# Fitting a minibinder to a bacterial activator of benzoate metabolism

How can a small helical protein grip a surface where acidic and basic side chains lie beside aromatic rings and exposed backbone? Polar groups that give up water at an interface need new partners, while nonpolar patches need close cover. This was the problem facing a 92-residue minibinder on its target, a bacterial transcriptional activator of benzoate metabolism.

Target sequence: MNISEFATRSGVSADTLRYYEKIGVLRQTARNASGHRVFDSRDLDWIAFVLRLKATAMPLADIRRYAELRAQGESTFGERRQMLETHVRYLEERIARDRDHLRNLHAKIAFYAQNDPA

Starting binder: GDADAAILREAYASILSVLEQGSDNDDDDDAVIAYIVKRRSKKLSPRGRRILSSFGEAIFRFRRENRGRHEPYDDIAVLRAFKREFLGEIAQ

Backbone model:
Amino acid sequence: MNISEFATRSGVSADTLRYYEKIGVLRQTARNASGHRVFDSRDLDWIAFVLRLKATAMPLADIRRYAELRAQGESTFGERRQMLETHVRYLEERIARDRDHLRNLHAKIAFYAQNDPA
Amino acid sequence: GDADAAILREAYASILSVLEQGSDNDDDDDAVIAYIVKRRSKKLSPRGRRILSSFGEAIFRFRRENRGRHEPYDDIAVLRAFKREFLGEIAQ
Repeated sequence: MNISEFATRSGVSADTLRYYEKIGVLRQTARNASGHRVFDSRDLDWIAFVLRLKATAMPLADIRRYAELRAQGESTFGERRQMLETHVRYLEERIARDRDHLRNLHAKIAFYAQNDPA
Repeated sequence: GDADAAILREAYASILSVLEQGSDNDDDDDAVIAYIVKRRSKKLSPRGRRILSSFGEAIFRFRRENRGRHEPYDDIAVLRAFKREFLGEIAQ
């Protein structure tokens, strides 16, 4: 598929896709005989995964490193697993902090409900 | 002109896409937006470049002044208000 169709299917603008290619998050795209970029279903799977990592606050520098390792094939499975495990620990810590904040807000609400001078 | 207006509309749409998919990584999103502004500016007339530069500066100023307090909706609202001004200016 061309870049316009890929942008539509991925939900990522063509400008953003070109930036990702420039910095190495998206592989350098093969070109057809007419010189146009060609994308396939593996590229759709990859960009969907990139968007999930981005949505969980993984920096593009780390996503770029993951992409570099992915391009090297199965020899980097262990290193890529380690990167994702580290990111999961970060997310677990963030979720725990948010749960603590939520508990504190509930306690504050209960205090006001119990002590309302109305 | 009409050519500038099309390029500016596409730049707006691309920047809006970045902000809608925004994350806690403001520096990364700023880098994408800066790339869009730079790339699209090359195809604009001198007047079009001034419009896009002013637009970029307003977005970056707002984001810098409100870092840590941003919601994606706040950024989008600023972008839409700015687009209304720029599209009206181009049409005139």

All structures and effects on binding described here were computed, not measured. Every mutation was in the binder, and each mutant was built from and compared with the running best, initially the starting design.

## A11L+S17D+S23D

A11L+S17D+S23D gave a poorer predicted binder and was set aside. In helix 1, position 11 stayed clear of the target, while D17 only grazed target S13. In the following loop, D23 gained a salt bridge to target K54, so the contacts did not readily explain the decline.

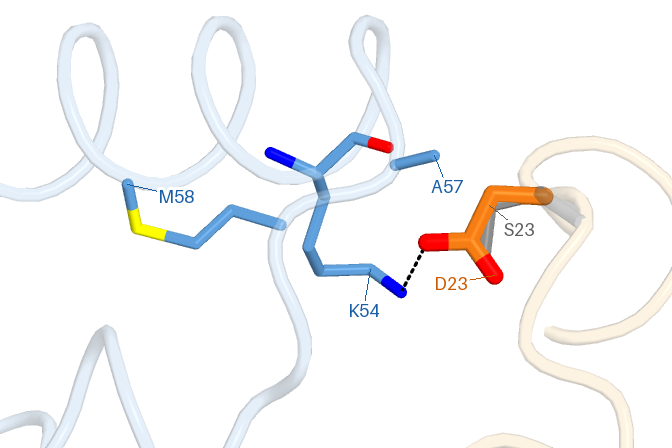
S23D near target K54, A57 and M58, with the old side chain gray, the new one orange and target residues blue. Each close-up shows one of several predicted models, with close polar atoms joined by dashes; the text goes by what most predictions agree on, which may be fewer bonds.

## S17Q

With S17Q, the modelled interaction got stronger, and this mutant became the running best. Serine in helix 1 had scarcely reached a target loop. Glutamine hydrogen-bonded to the backbone of target G11 and S13 and rested against V12 and S13. Its extra length probably brought the amide within reach of that backbone.

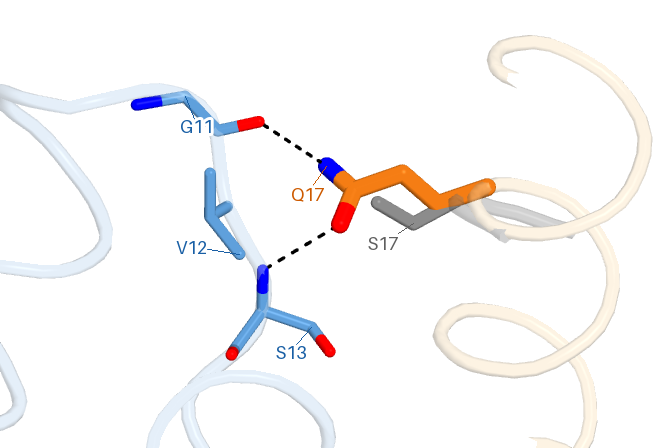
S17Q beside target G11, V12 and S13.

## Q21L+N25F+V32Y

Q21L+N25F+V32Y was predicted to be severely damaging and was dropped. Binder Q21 in helix 1 and N25 in the loop had hydrogen-bonded to the backbone of target G11 and A57, respectively. V32 in helix 2 had lain against target T16 and Y19. The mutant could not be placed reliably, perhaps because of the lost amides or the bulky tyrosine.

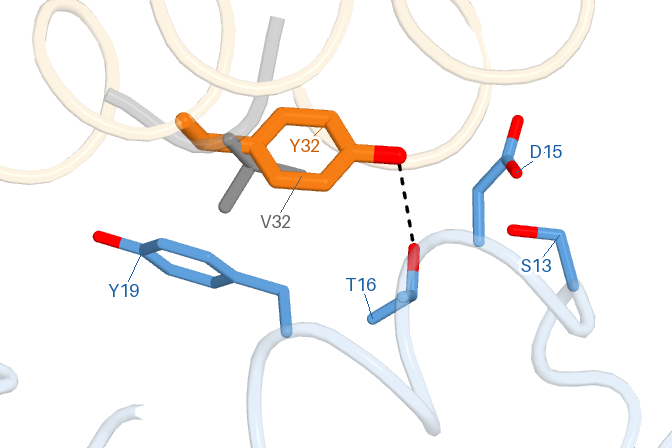
V32Y with target S13, D15, T16 and Y19.

## E10D+N25L+R40Q

The combination E10D+N25L+R40Q made a far poorer predicted binder and was discarded. Binder R40 in helix 2 had formed a salt bridge with target D15, which E10 in helix 1 only brushed. No dependable complex emerged, but glutamine lacks arginine's charge, and a leucine side chain could not replace N25's hydrogen bond to target A57.

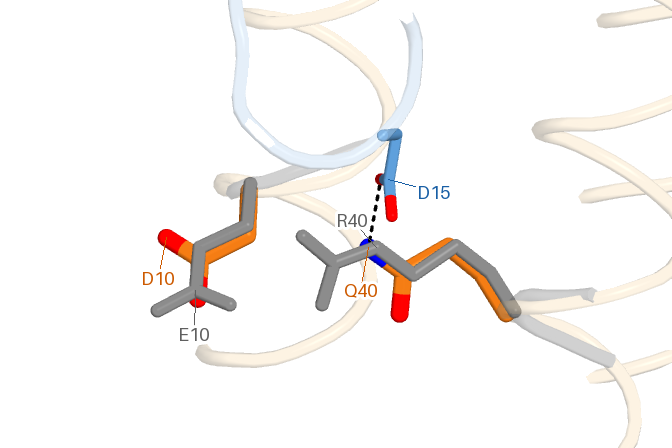
R40Q and E10D around target D15.

## V32E+R63H+F86H

V32E+R63H+F86H was predicted to be advantageous and was carried forward. E32 kept valine's packing against target T16 and Y19, adding a hydrogen bond to T16 and a salt bridge to K54, while binder D29 lost its own bridge to that lysine. Positions 63, in helix 3, and 86, in a loop, had no lasting target contact before or after. Glutamate was thus the likeliest contributor, although this mutant did not isolate it.

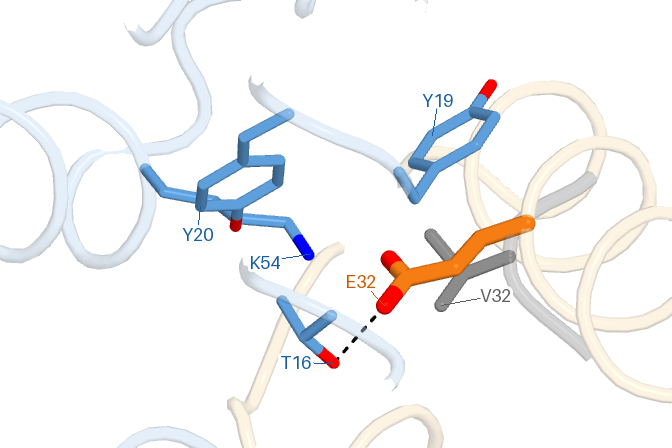
V32E among target T16, Y19, Y20 and K54.

## Q21G+Y35F+R40Y

The modelled interaction got weaker with Q21G+Y35F+R40Y, so the running best stood. In helix 2, F35 preserved tyrosine's packing against target R18, Y19 and K22. Y40 exchanged the salt bridge to target D15 for a hydrogen bond and packing, while binder R39 gained a bridge to D15. G21 made no stable contact, and binder Q17 lost its hold on the target loop, possibly because glycine loosened helix 1.

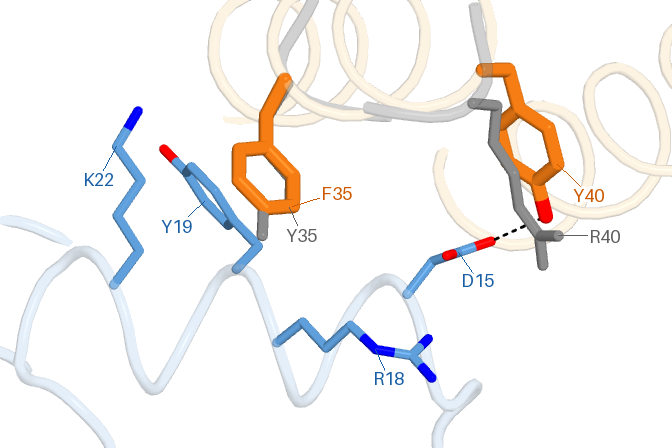
Y35F and R40Y with target D15, R18, Y19 and K22.

## Q17L+S23E+R40F

Q17L+S23E+R40F, a much poorer predicted binder, was not kept. Binder Q17 had bonded to the target backbone, S23 had leaned on target K54, and R40 had paired with target D15. The new contacts could not be established, though neither leucine nor phenylalanine offers the polar groups that positions 17 and 40 had used.

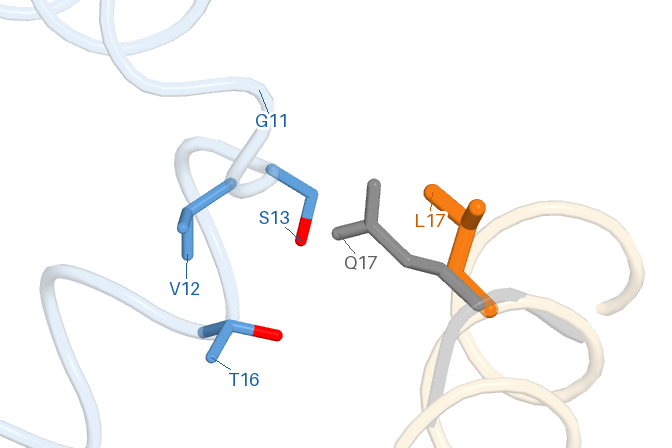
Q17L beside target G11, V12, S13 and T16.

## I36V+R39M+R40M

I36V+R39M+R40M greatly weakened the modelled interaction and was rejected. Binder I36 had covered target D15, and R39 had pressed against target R18 despite their like charges. Methionine would remove that repulsion, but the mutant also gave up the R40 salt bridge and shortened the side chain at 36. It had no convincing bound arrangement.

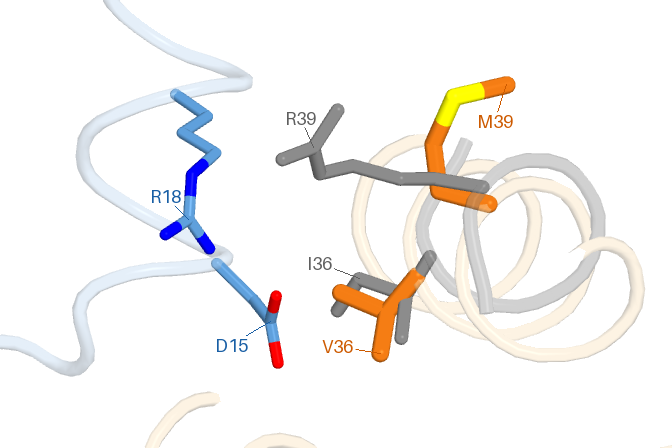
I36V and R39M near target D15 and R18.

## E10W+S14K+E32K

Predicted binding fell sharply with E10W+S14K+E32K, leaving the running best unchanged. Binder S14 in helix 1 had hydrogen-bonded to target D15, with E10 at the fringe. The mutant's placement was uncertain. Plausibly, K32 repelled target K54, which glutamate had attracted, and the larger residues at 10 and 14 crowded target D15.

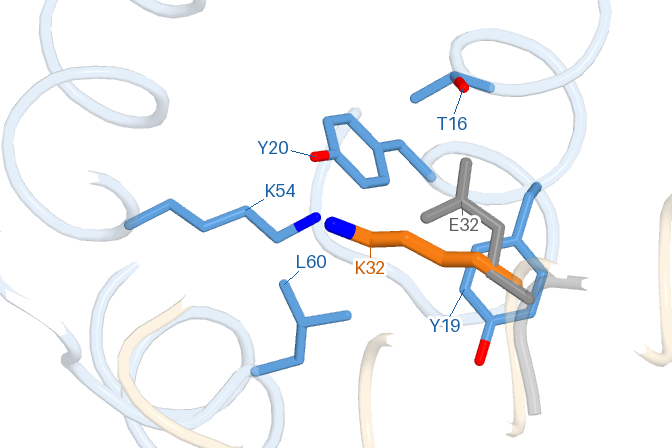
E32K, overlaid on the earlier design's pose, with target T16, Y19, Y20, K54 and L60.

## E10S+D29E+R40T

E10S+D29E+R40T was predicted to be damaging and was left behind. S10 skimmed target D15 as glutamate had, while E29 in helix 2 lost a marginal contact with target K54. Short, neutral T40 no longer engaged target D15, and binder E32 lost its pairing with K54. The missing salt bridges offered a likely explanation.

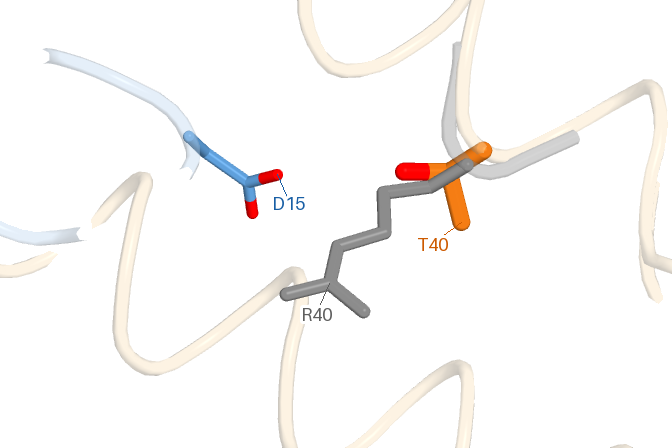
R40T with target D15.

## V18A+I36D+R39H

The V18A+I36D+R39H mutant was a far poorer predicted binder and went no further. Binder V18 in helix 1 had made only glancing contact with target T16, whereas I36 and R39 had packed against target D15 and R18, respectively. Without a trustworthy complex the cause remained open, but an aspartate beside target D15 would be expected to repel it.

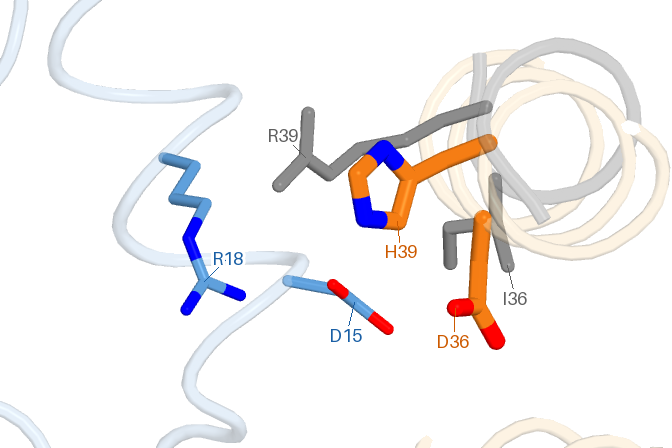
I36D and R39H beside target D15 and R18.

## E10R+D28Y+Y35R

After E10R+D28Y+Y35R, the modelled interaction was much weaker, and the mutations were dropped. Binder E10 had been peripheral, but D28 in helix 2 had packed against target L60 and hydrogen-bonded to its backbone. R35 would put a positive charge where a ring had lain against target R18 and K22. Either helix 2 change might have hurt, though no reliable geometry was obtained.

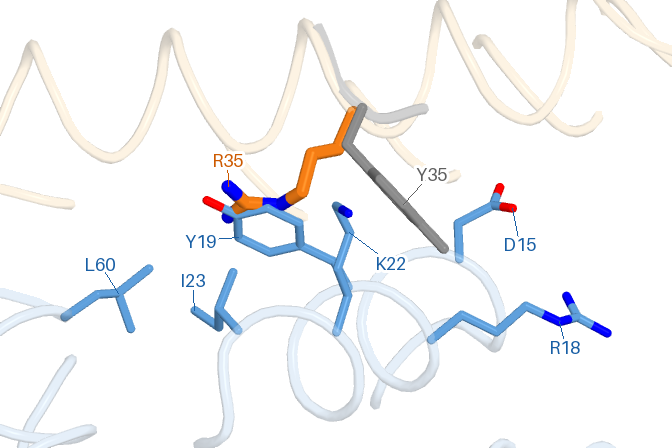
Y35R, superimposed on the earlier design's pose, with target residues including R18, Y19 and K22.

## Q17A+Y35Q+R39A

Q17A+Y35Q+R39A was predicted to be highly damaging and was not adopted. It removed the binder amide that reached the target loop, the ring that covered target Y19 and K22, and the arginine beside target R18. This combined loss of contact surface may explain why no clear binding mode appeared.

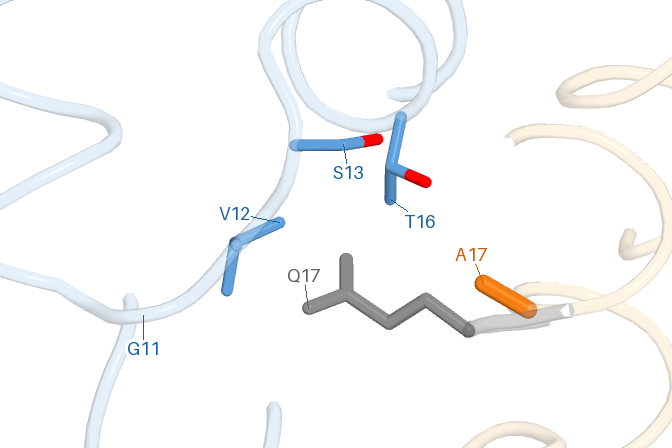
Q17A, laid onto the earlier design's pose, near target G11, V12, S13 and T16.

## Q17S+E32Y+Y35L

Q17S+E32Y+Y35L yielded a much poorer predicted binder, and the running best remained. The mutant could not be positioned with confidence. It reversed the earlier gain at 17, removed the charge facing target K54 and replaced the ring against target Y19, any of which could have contributed.

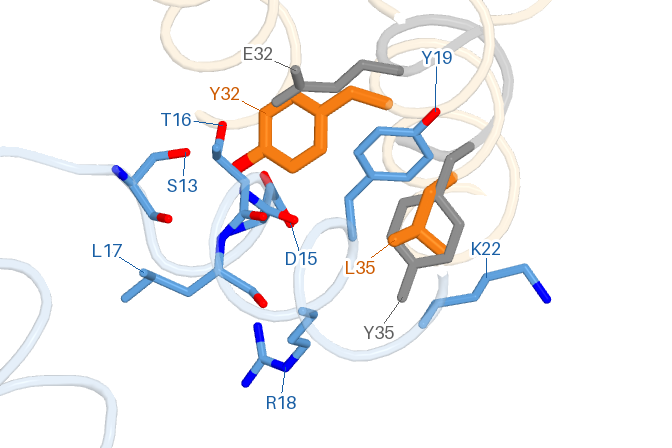
E32Y and Y35L, placed on the earlier design's pose, with target residues including T16, R18, Y19 and K22.

## E32S

On its own, E32S weakened the modelled interaction, so glutamate stayed. Serine still touched target Y19 but lost the hydrogen bond and packing with T16 and the salt bridge with K54. This single mutation isolated position 32, suggesting that glutamate's reach and charge suited the site.

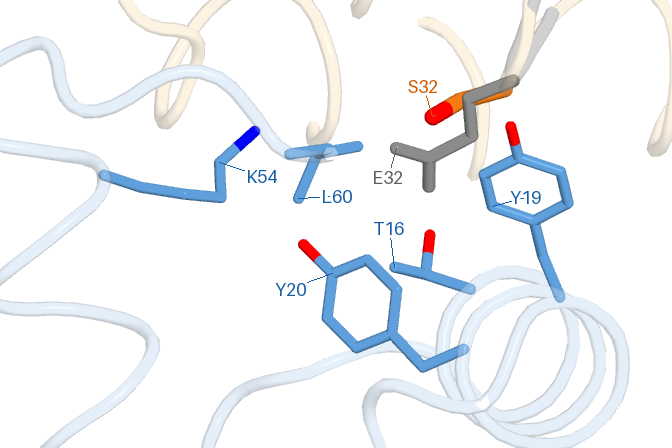
E32S among target T16, Y19, Y20, K54 and L60.

## I7V+S23G+F82K

I7V+S23G+F82K produced a better predicted binder, which became the running best. Positions 7 in helix 1 and 82 in helix 4 made no persistent target contact in either design. In the loop, G23 only brushed target K54, where serine had packed against it. The contacts did not account for the gain.

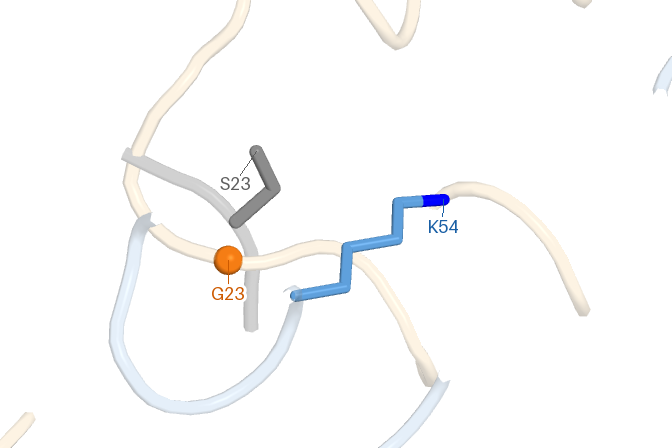
S23G next to target K54.

## D28S+E32Y+E89R

D28S+E32Y+E89R was predicted to be very damaging and was not retained. Binder E89, in a loop, had made no lasting target contact, but D28 had held the backbone of target L60, and E32 had engaged target T16, Y19 and K54. No credible complex was found, plausibly because both interface carboxylates were gone.

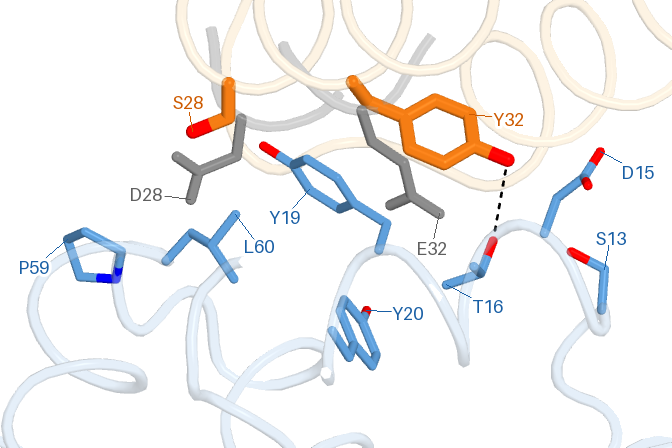
E32Y and D28S with target residues including T16, Y19, P59 and L60.

## The resulting design

The overall best design carried I7V+S17Q+S23G+V32E+R63H+F82K+F86H. It was a far better predicted binder than the start, with a confidently modelled interface.

Final binder: GDADAAVLREAYASILQVLEQGGDNDDDDDAEIAYIVKRRSKKLSPRGRRILSSFGEAIFRFHRENRGRHEPYDDIAVLRAKKREHLGEIAQ

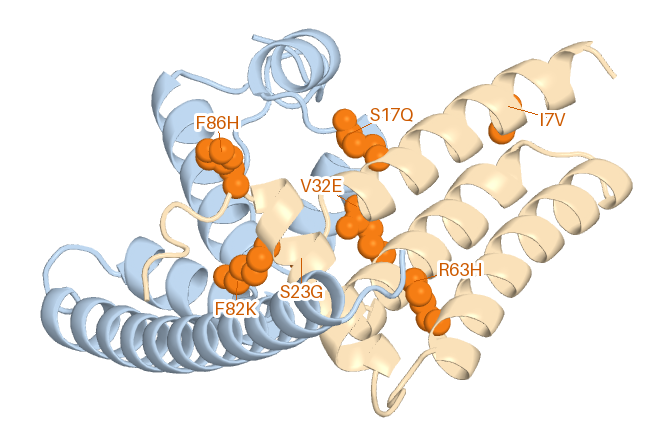
The whole final complex, with the target pale blue, the binder pale orange and side chains that differ from the start as orange spheres.

## What this target wants from a binder

The predictions favored polar side chains long enough to reach their partners. Single mutations gave the clearest evidence: glutamine at binder position 17 for the backbone of target G11 and S13, and glutamate at 32 for target T16, Y19 and K54.

Other preferences were inferred from the final interface and combined mutations. Target D15 was met by a small hydroxyl residue at binder position 14, a hydrophobic side chain at 36 and arginine at 40. An aromatic ring at 35 covered target R18, Y19 and K22, with binder R39 also against R18. Binder aspartates at 24, 28 and 29 engaged target R94, the L60 backbone and K54, respectively, and binder Q21 bonded to the backbone of target G11.

The predictions disfavored every mutant that replaced binder Q17 or R40, or put tyrosine or lysine at 32, although each carried other mutations too. They also suggested avoiding an acid at 36 or a base at 35, where like charges on the target lie close by.